# A nanobody against a Bacillus cereus group helix-turn-helix transcriptional regulator

Target sequence: MNLLDINILRLPLNKQLVIKRLLSEDSQTFVAEKLNTSQNTISLFESGKAGIPDKSYAELIRYLYSDGTGESDAK

Starting nanobody, numbered sequentially along the chain: QVQLQESGGGLVQAGGSLRLSCAKSGRTDGILTTGWFRQAPGKEREFVAAIIEAVDVTNYADSVKGRFTILRDKGMNTAYLQMNSLEPEDTAVYYCAAVAIIRGQGKVEVFWGQGTQVTVSS

Co-folded model of the target and the binder:
Amino acid sequence: MNLLDINILRLPLNKQLVIKRLLSEDSQTFVAEKLNTSQNTISLFESGKAGIPDKSYAELIRYLYSDGTGESDAK
Amino acid sequence: QVQLQESGGGLVQAGGSLRLSCAKSGRTDGILTTGWFRQAPGKEREFVAAIIEAVDVTNYADSVKGRFTILRDKGMNTAYLQMNSLEPEDTAVYYCAAVAIIRGQGKVEVFWGQGTQVTVSS
């Protein structure tokens, strides 16, 4: 997805999360629940002050890309 | 609804500087990206600069890199384009654009200002 000629997929994951969350109109608390972590952890991750826990990484990828962004189904 | 109003255009000599403003009003809380485009007579509108405000990510057209800087003032809902080392080929009508979320639909809409003329004389 490009927002006025800015390619979102080239951004660091923390910045992609901010943009995806805002587009989805989700709170940090909602995302924290989806990622099995705390709101404080999401806040620190989004601001670049801390990483995401390893246990949350798969769910982060699903949250960012599960709605078909950059992916096609083959049947 | 988002309304955008550009200002600060005018006549400037080559090598000079000018700062454009884009005042945002209406439903500004959903704006993700603010940018600038320009259109010279007889040419297609072209991208100049943009910022994704929530993450402070910017992009510039190659023709303006190092000369133009996009800036913002969150407290006043205003974006700026600082234009330095201006050249006659920068002469154009400059348009502000914003990308805003359409609430409840997961979609975005692009809004445009009316434009402001910048003329760079040699």

All structures and binding effects described here were computed, not measured.

## Contacts across the three loops

The first variant mutated binder Thr33 to Leu in CDR1, where threonine packed against target Leu3 and Leu4. Predicted binding was far worse than that of the reference, the starting design. No reliable pose emerged; leucine may have been too bulky.

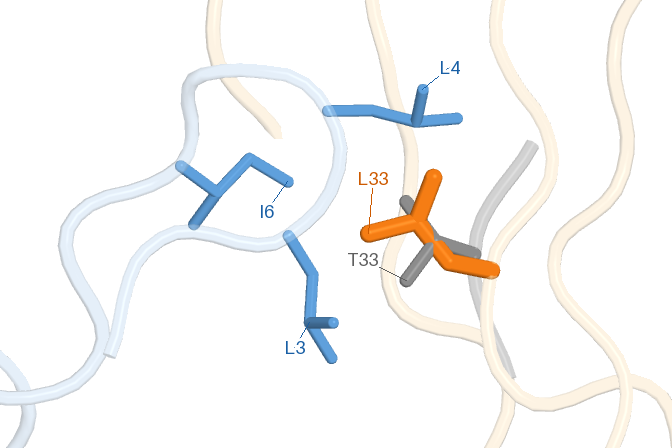
Thr33 to Leu by target Leu3, Leu4 and Ile6, with the old side chain gray, the new orange and the target blue. These views use one predicted model apiece and draw its polar contacts as dashes; some don't hold up in repeat predictions, and the text doesn't count them.

The next combined Thr33 to Val, Val57 to Asp, Asn59 to His and Ile101 to His. On the target, Val57 touched Leu11 and Lys15, Asn59 hydrogen-bonded to the Asp5 backbone, and Ile101 met Leu22, Leu23 and Glu25. A large impairment was predicted. The complex could not be modelled confidently, leaving the cause unresolved.

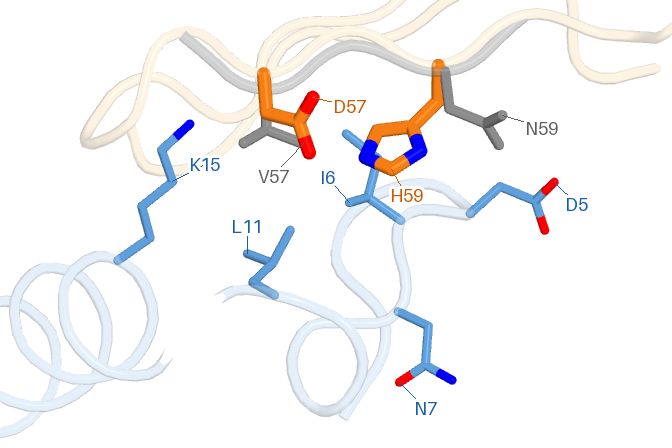
Asn59 to His and Val57 to Asp, overlaid on the earlier pose near target Asp5, Ile6, Leu11 and Lys15.

Thr58 to Tyr, Val99 to Asp, Gly106 to Lys and Lys107 to Arg came together. Only Val99 had substantial contact, with target Leu4. The set was predicted to be favorable and became the reference. Asp99 packed against target Leu3 and Leu4 and hydrogen-bonded to the Leu4 backbone, Lys106 reached target Ser24, and binder Val55 gained a backbone hydrogen bond to target Lys15. The added bonds plausibly helped, although no mutation was isolated.

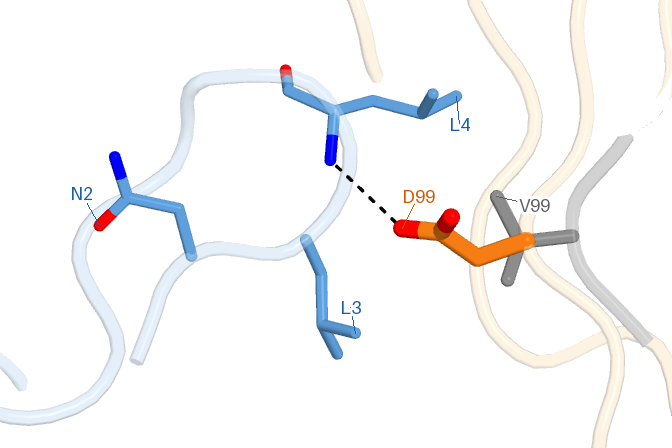
Val99 to Asp beside target Asn2, Leu3 and Leu4.

Gly30 to Ser changed a CDR1 residue with no lasting target contact. Modelled binding improved, and the mutation was kept. Serine made no steady contact either, so contacts did not explain the gain; it may have restrained the loop.

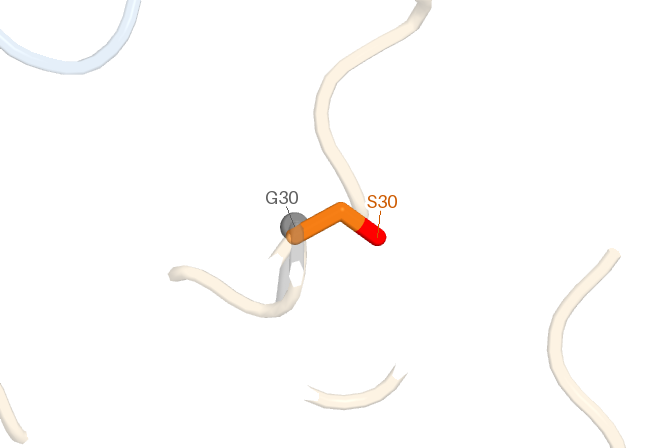
Gly30 to Ser, with no target residue close enough to draw.

Leu32 to Phe and Ile52 to Thr accompanied Ile102 to Thr and Arg103 to Asp. Leu32 lay against target Leu3 and Leu22, and Ile52 against target Leu3, Ile6 and Ile19; the other two grazed target Glu25. This variant was expected to bind far less strongly and had no dependable pose. Disturbed hydrophobic packing or repulsion between binder Asp103 and target Glu25 could have contributed.

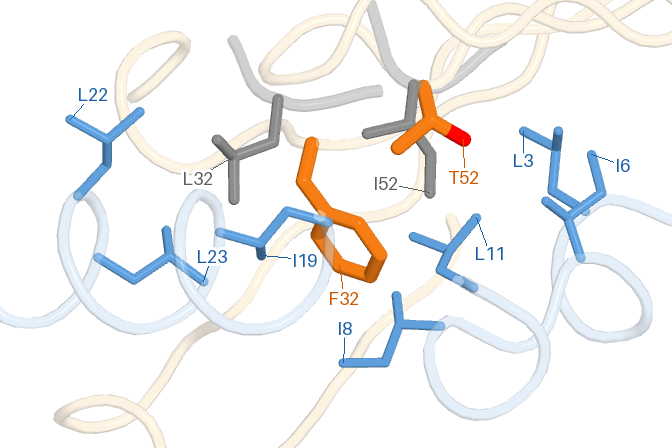
Ile52 to Thr and Leu32 to Phe near target Leu3, Ile6, Ile19 and Leu22.

## CDR1 and the target's N-terminal loop, and the patch around target Lys15

Thr34 to Met altered a residue that only brushed target Leu4. Predicted binding was on par with the reference, which stayed unchanged. Methionine remained equally peripheral, apparently finding nothing more to pack against.

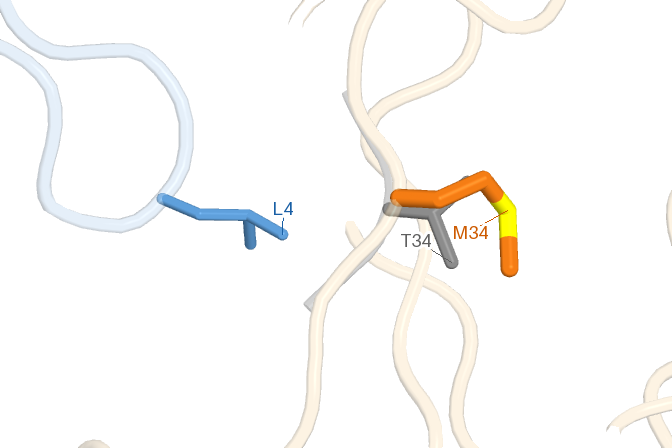
Thr34 to Met near target Leu4.

Thr33 to Val, alone this time, replaced a hydroxyl with a methyl beside target Leu3 and Leu4. An impairment was predicted. Valine kept both contacts, but binder Ile52 lost target Leu3 and binder Val110 lost target Leu4. Since valine and threonine are similar in shape, the hydroxyl probably mattered.

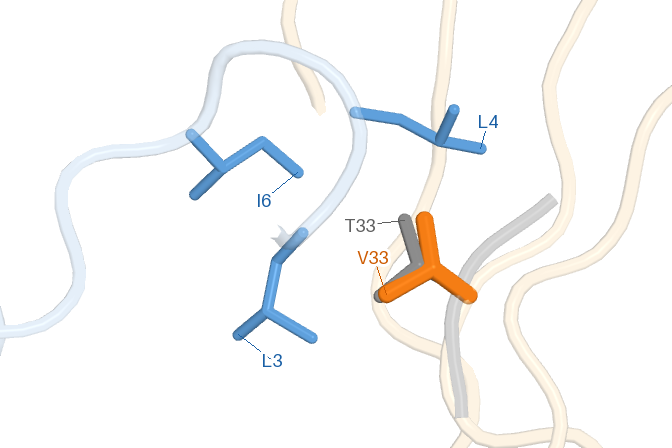
Thr33 to Val by target Leu3, Leu4 and Ile6.

Val57 to Met lengthened a CDR2 side chain resting on target Ile6, Leu11 and Lys15. It was strongly unfavorable in the predictions. Methionine lost the Ile6 contact, and the hydrogen bonds from binder Val55 and Asn59 disappeared, suggesting that the longer chain displaced the loop.

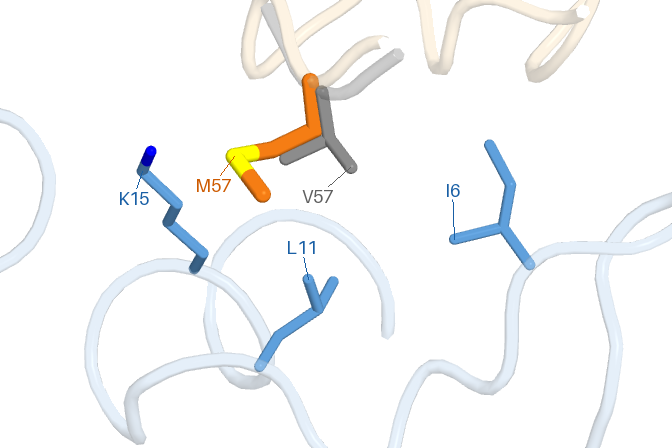
Val57 to Met among target Ile6, Leu11 and Lys15.

Val55 to Ala, Asp99 to Glu, Gly104 to Ala and Arg107 to Leu followed. On the target, Val55 covered Lys15, Val18 and Ile19, Asp99 bonded to Leu4, the Gly104 backbone bonded to Glu25, and Arg107 skimmed Leu23. Computed binding worsened sharply, with no trustworthy pose. Altering three anchoring residues at once may have been too much.

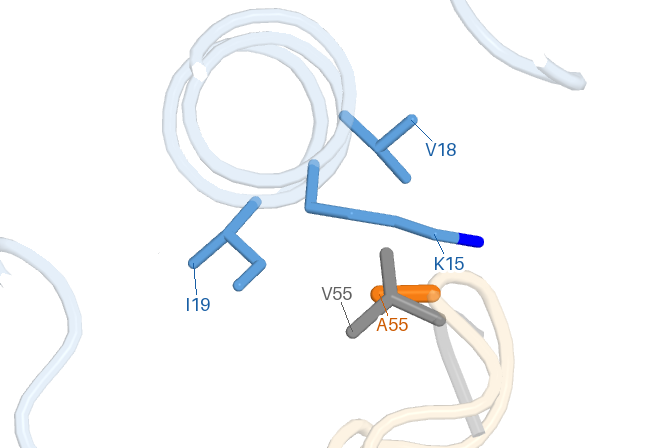
Val55 to Ala facing target Lys15, Val18 and Ile19.

Another variant joined Ser30 to Asn, Ala54 to Pro, Asp99 to Leu and Arg103 to Pro. Of these positions, only Asp99 engaged the target firmly, at Leu3 and Leu4. Much weaker binding was predicted. Leu99 preserved the packing but could not make the side-chain hydrogen bond, and binder Ala50, Val57 and Ala97 each lost a contact. The missing bond or proline-induced strain could have been responsible.

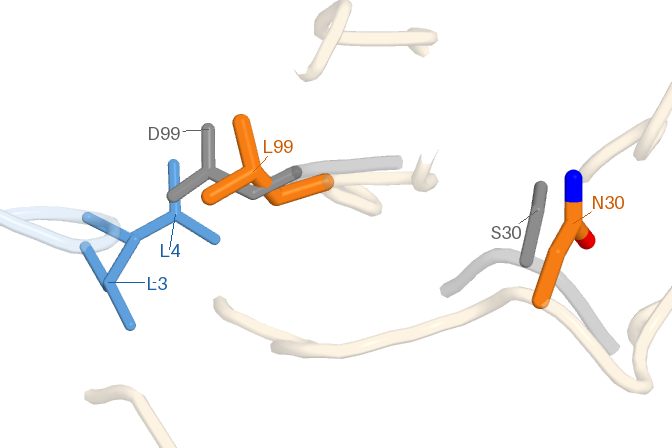
Asp99 to Leu and Ser30 to Asn, with target Leu3 and Leu4.

Thr33 to Ser removed a methyl from the residue against target Leu3 and Leu4. Predicted binding was better than that of the reference, and serine was carried forward. It touched only Leu4, and binder Ala97, Ile101 and Val110 each shed a contact. The gain despite less packing suggested a cramped site suited to a small hydroxyl side chain.

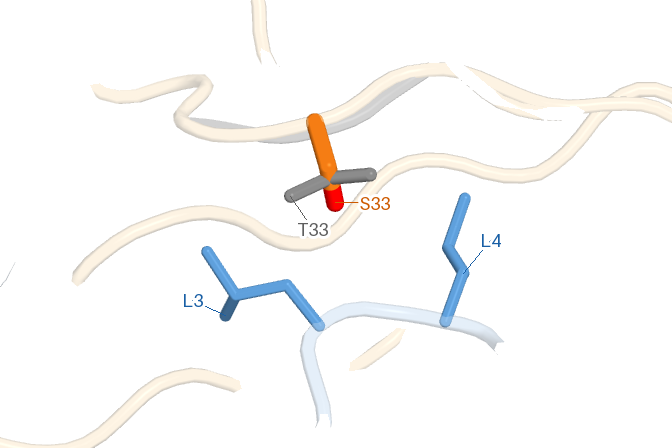
Thr33 to Ser by target Leu3 and Leu4.

## The hydrophobic face and its rim

Leu32 to Ile, Ile51 to Leu, Ile52 to Leu and Val108 to Thr were combined. Leu32, Ile52 and Val108 all touched target Leu3, while Ile51 grazed target Ile6. The prediction was a severe impairment. Their packing persisted, and Ile32 added target Ile19, but binder Asp99 lost its bond to target Leu4. Altered branching may have shifted the fit.

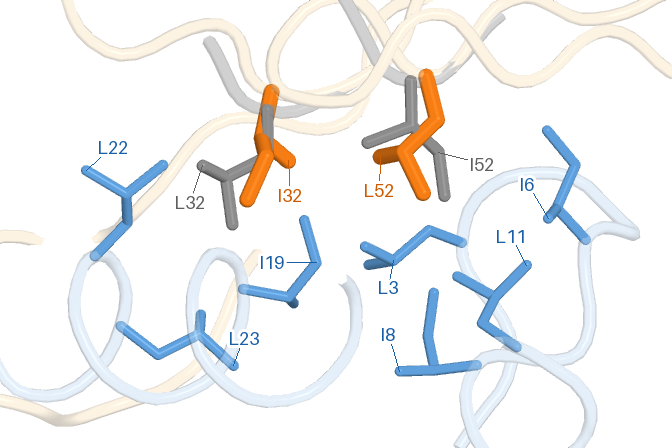
Ile52 to Leu and Leu32 to Ile near target Leu3, Ile6, Ile19 and Leu22.

Ser33 to Thr returned alongside Ile51 to Thr, Asp56 to Gly and Lys106 to His. Ser33 touched target Leu4 and Lys106 target Ser24; the others had little or no contact. The set was computed to be highly unfavorable. His106 hydrogen-bonded to the target's Ser24 backbone, but binder Leu32 lost target Leu22 and binder Ala50 lost target Leu4. Undoing the serine probably contributed, and the CDR2 mutations may have loosened that loop.

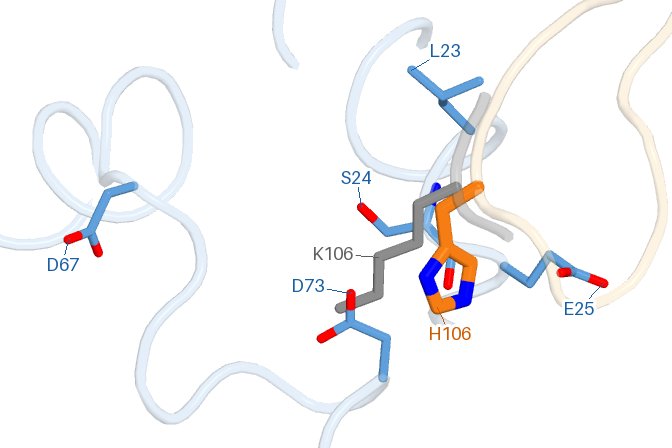
Lys106 to His near target Leu23, Ser24 and Glu25.

Ala50 to Ser added a hydroxyl where alanine packed against target Leu4 and Ile6. Predicted binding held, and alanine stayed. Serine bonded to the Leu4 backbone but gave up Ile6, perhaps an even trade.

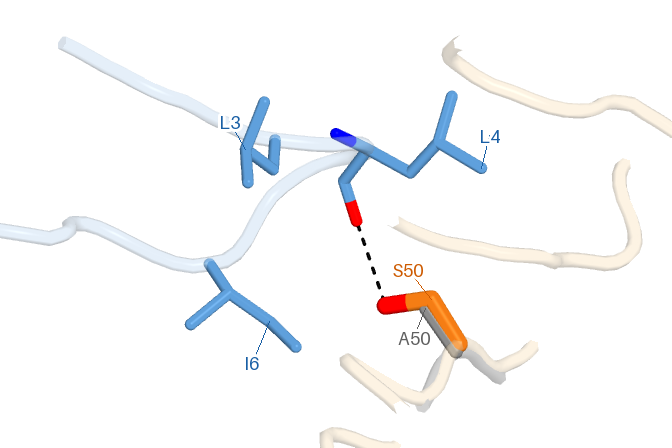
Ala50 to Ser by target Leu3, Leu4 and Ile6.

Val108 to Phe enlarged a CDR3 residue touching target Leu3. The variant was expected to bind about as strongly and was not adopted. The ring also reached target Met1 and Leu23, so this edge seemed to offer room without reward.

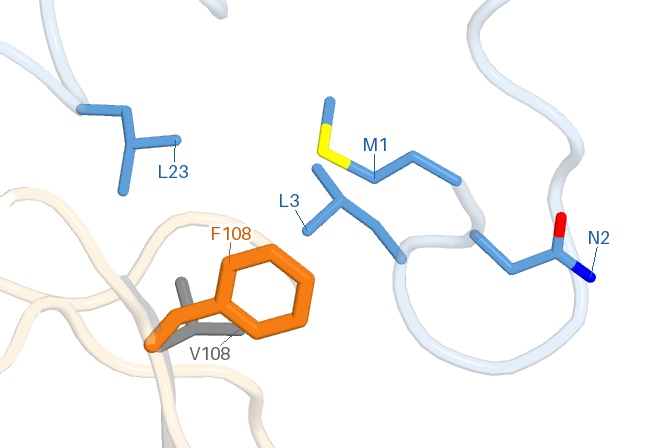
Val108 to Phe among target Met1, Leu3 and Leu23.

## Around target Leu4

Ser33 to Asp put a charge at the position touching target Leu4. Modelled binding was worse than that of the reference. Aspartate added packing on target Leu3 and a hydrogen bond to the Leu4 backbone, but burying a carboxylate near binder Asp99 may have cost more.

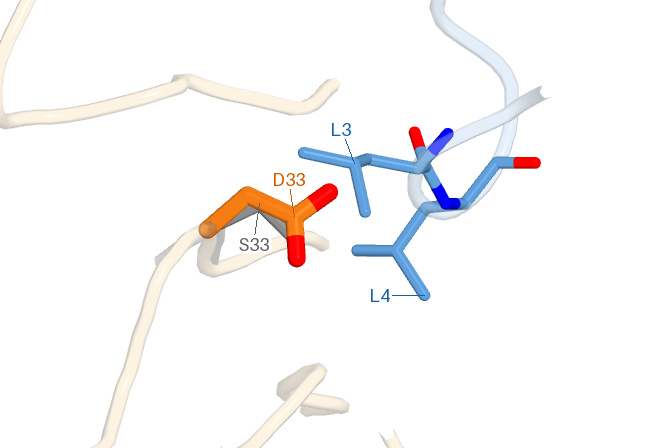
Ser33 to Asp by target Leu3 and Leu4.

Gly35 to Tyr introduced a ring where glycine scarcely met target Leu4. A large impairment was predicted. Tyrosine packed along target Leu4, Asp5 and Ile6 and bonded to the backbone of the first two. However, binder Ser33 and Ala50 lost Leu4, and binder Val55 lost its hydrogen bond, suggesting that the ring pushed the target out of its seat.

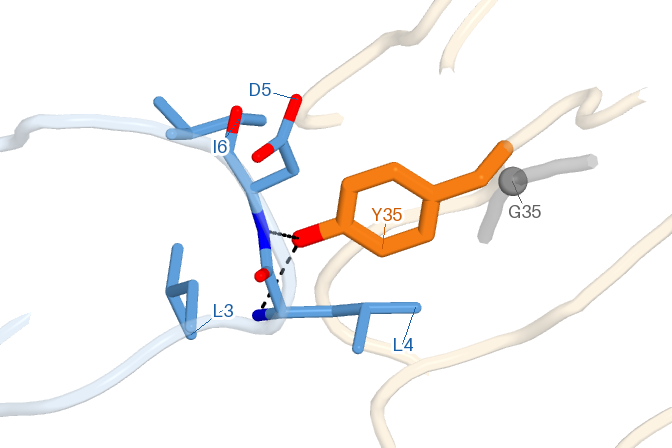
Gly35 to Tyr against target Leu3, Leu4, Asp5 and Ile6.

Ser33 to Ile, Gly35 to Trp and Asp99 to Val, all beside target Leu4, were joined by Val55 to Asp, at the contact with target Lys15, Val18 and Ile19. The combination was predicted to be very unfavorable and yielded no credible pose. Crowding, a lost hydrogen bond and charge on a hydrophobic patch were all possible causes.

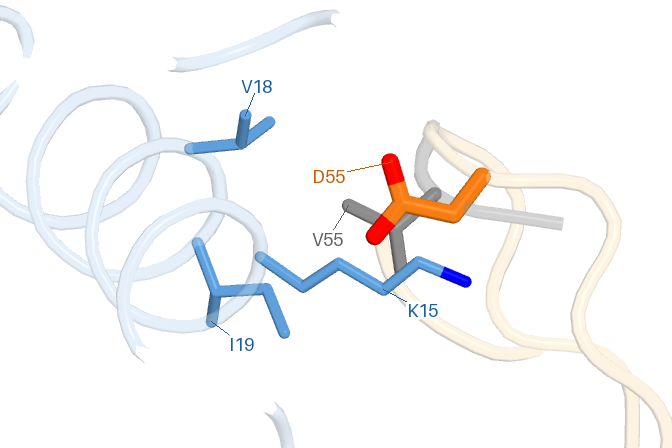
Val55 to Asp, overlaid on the earlier pose near target Lys15, Val18 and Ile19.

Ser33 to Trp placed the largest side chain where serine met target Leu4. Predicted binding worsened greatly. No confident complex was obtained, consistent with too little room.

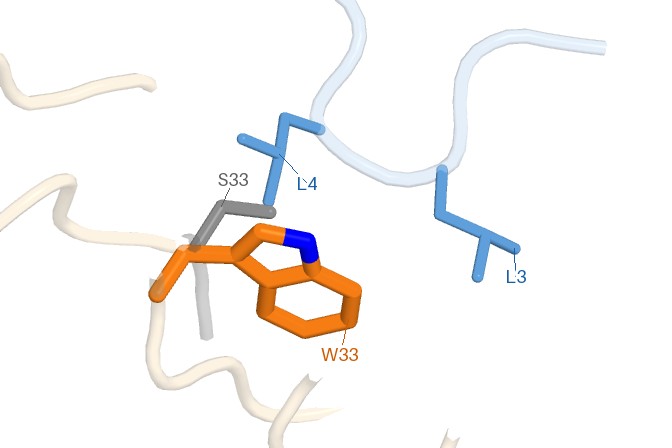
Ser33 to Trp by target Leu3 and Leu4.

## The interface as a whole

The best design carried Gly30 to Ser, Thr33 to Ser, Thr58 to Tyr, Val99 to Asp, Gly106 to Lys and Lys107 to Arg. It was predicted to bind far better than the start, with a confidently modelled interface.

Final sequence: QVQLQESGGGLVQAGGSLRLSCAKSGRTDSILSTGWFRQAPGKEREFVAAIIEAVDVYNYADSVKGRFTILRDKGMNTAYLQMNSLEPEDTAVYYCAADAIIRGQKRVEVFWGQGTQVTVSS

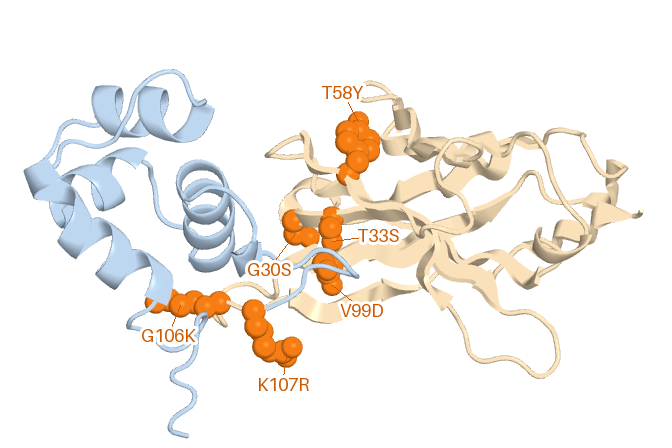
The final complex, with the target pale blue, the binder pale orange and the mutated side chains as orange spheres.

The predictions favored a close fit around the target's Leu3 to Ile6 stretch: serine at binder position 33, glycine at 35, and alanine or serine at 50, with Phe37 and Phe47 packing alongside. Binder Asp99 and Asn59 supplied hydrogen bonds to that stretch's backbone, though neither was tested alone. Against the target's hydrophobic face, including Ile6, Leu11, Val18, Ile19, Leu22 and Leu23, the favored design retained aliphatic Leu32, Ile52, Val55, Val57 and Ile101, with the Val55 and Gly104 backbones bonding to target Lys15 and Glu25. Serine was preferred to glycine at binder position 30, while 34 and 108 tolerated larger residues without gain.

The predictions argued against bulk, charge or loss of the hydroxyl at binder position 33, a ring at 35, and a longer chain at 57. Extra contacts did not by themselves improve predicted binding, and the largest losses often came with displaced hydrogen bonds.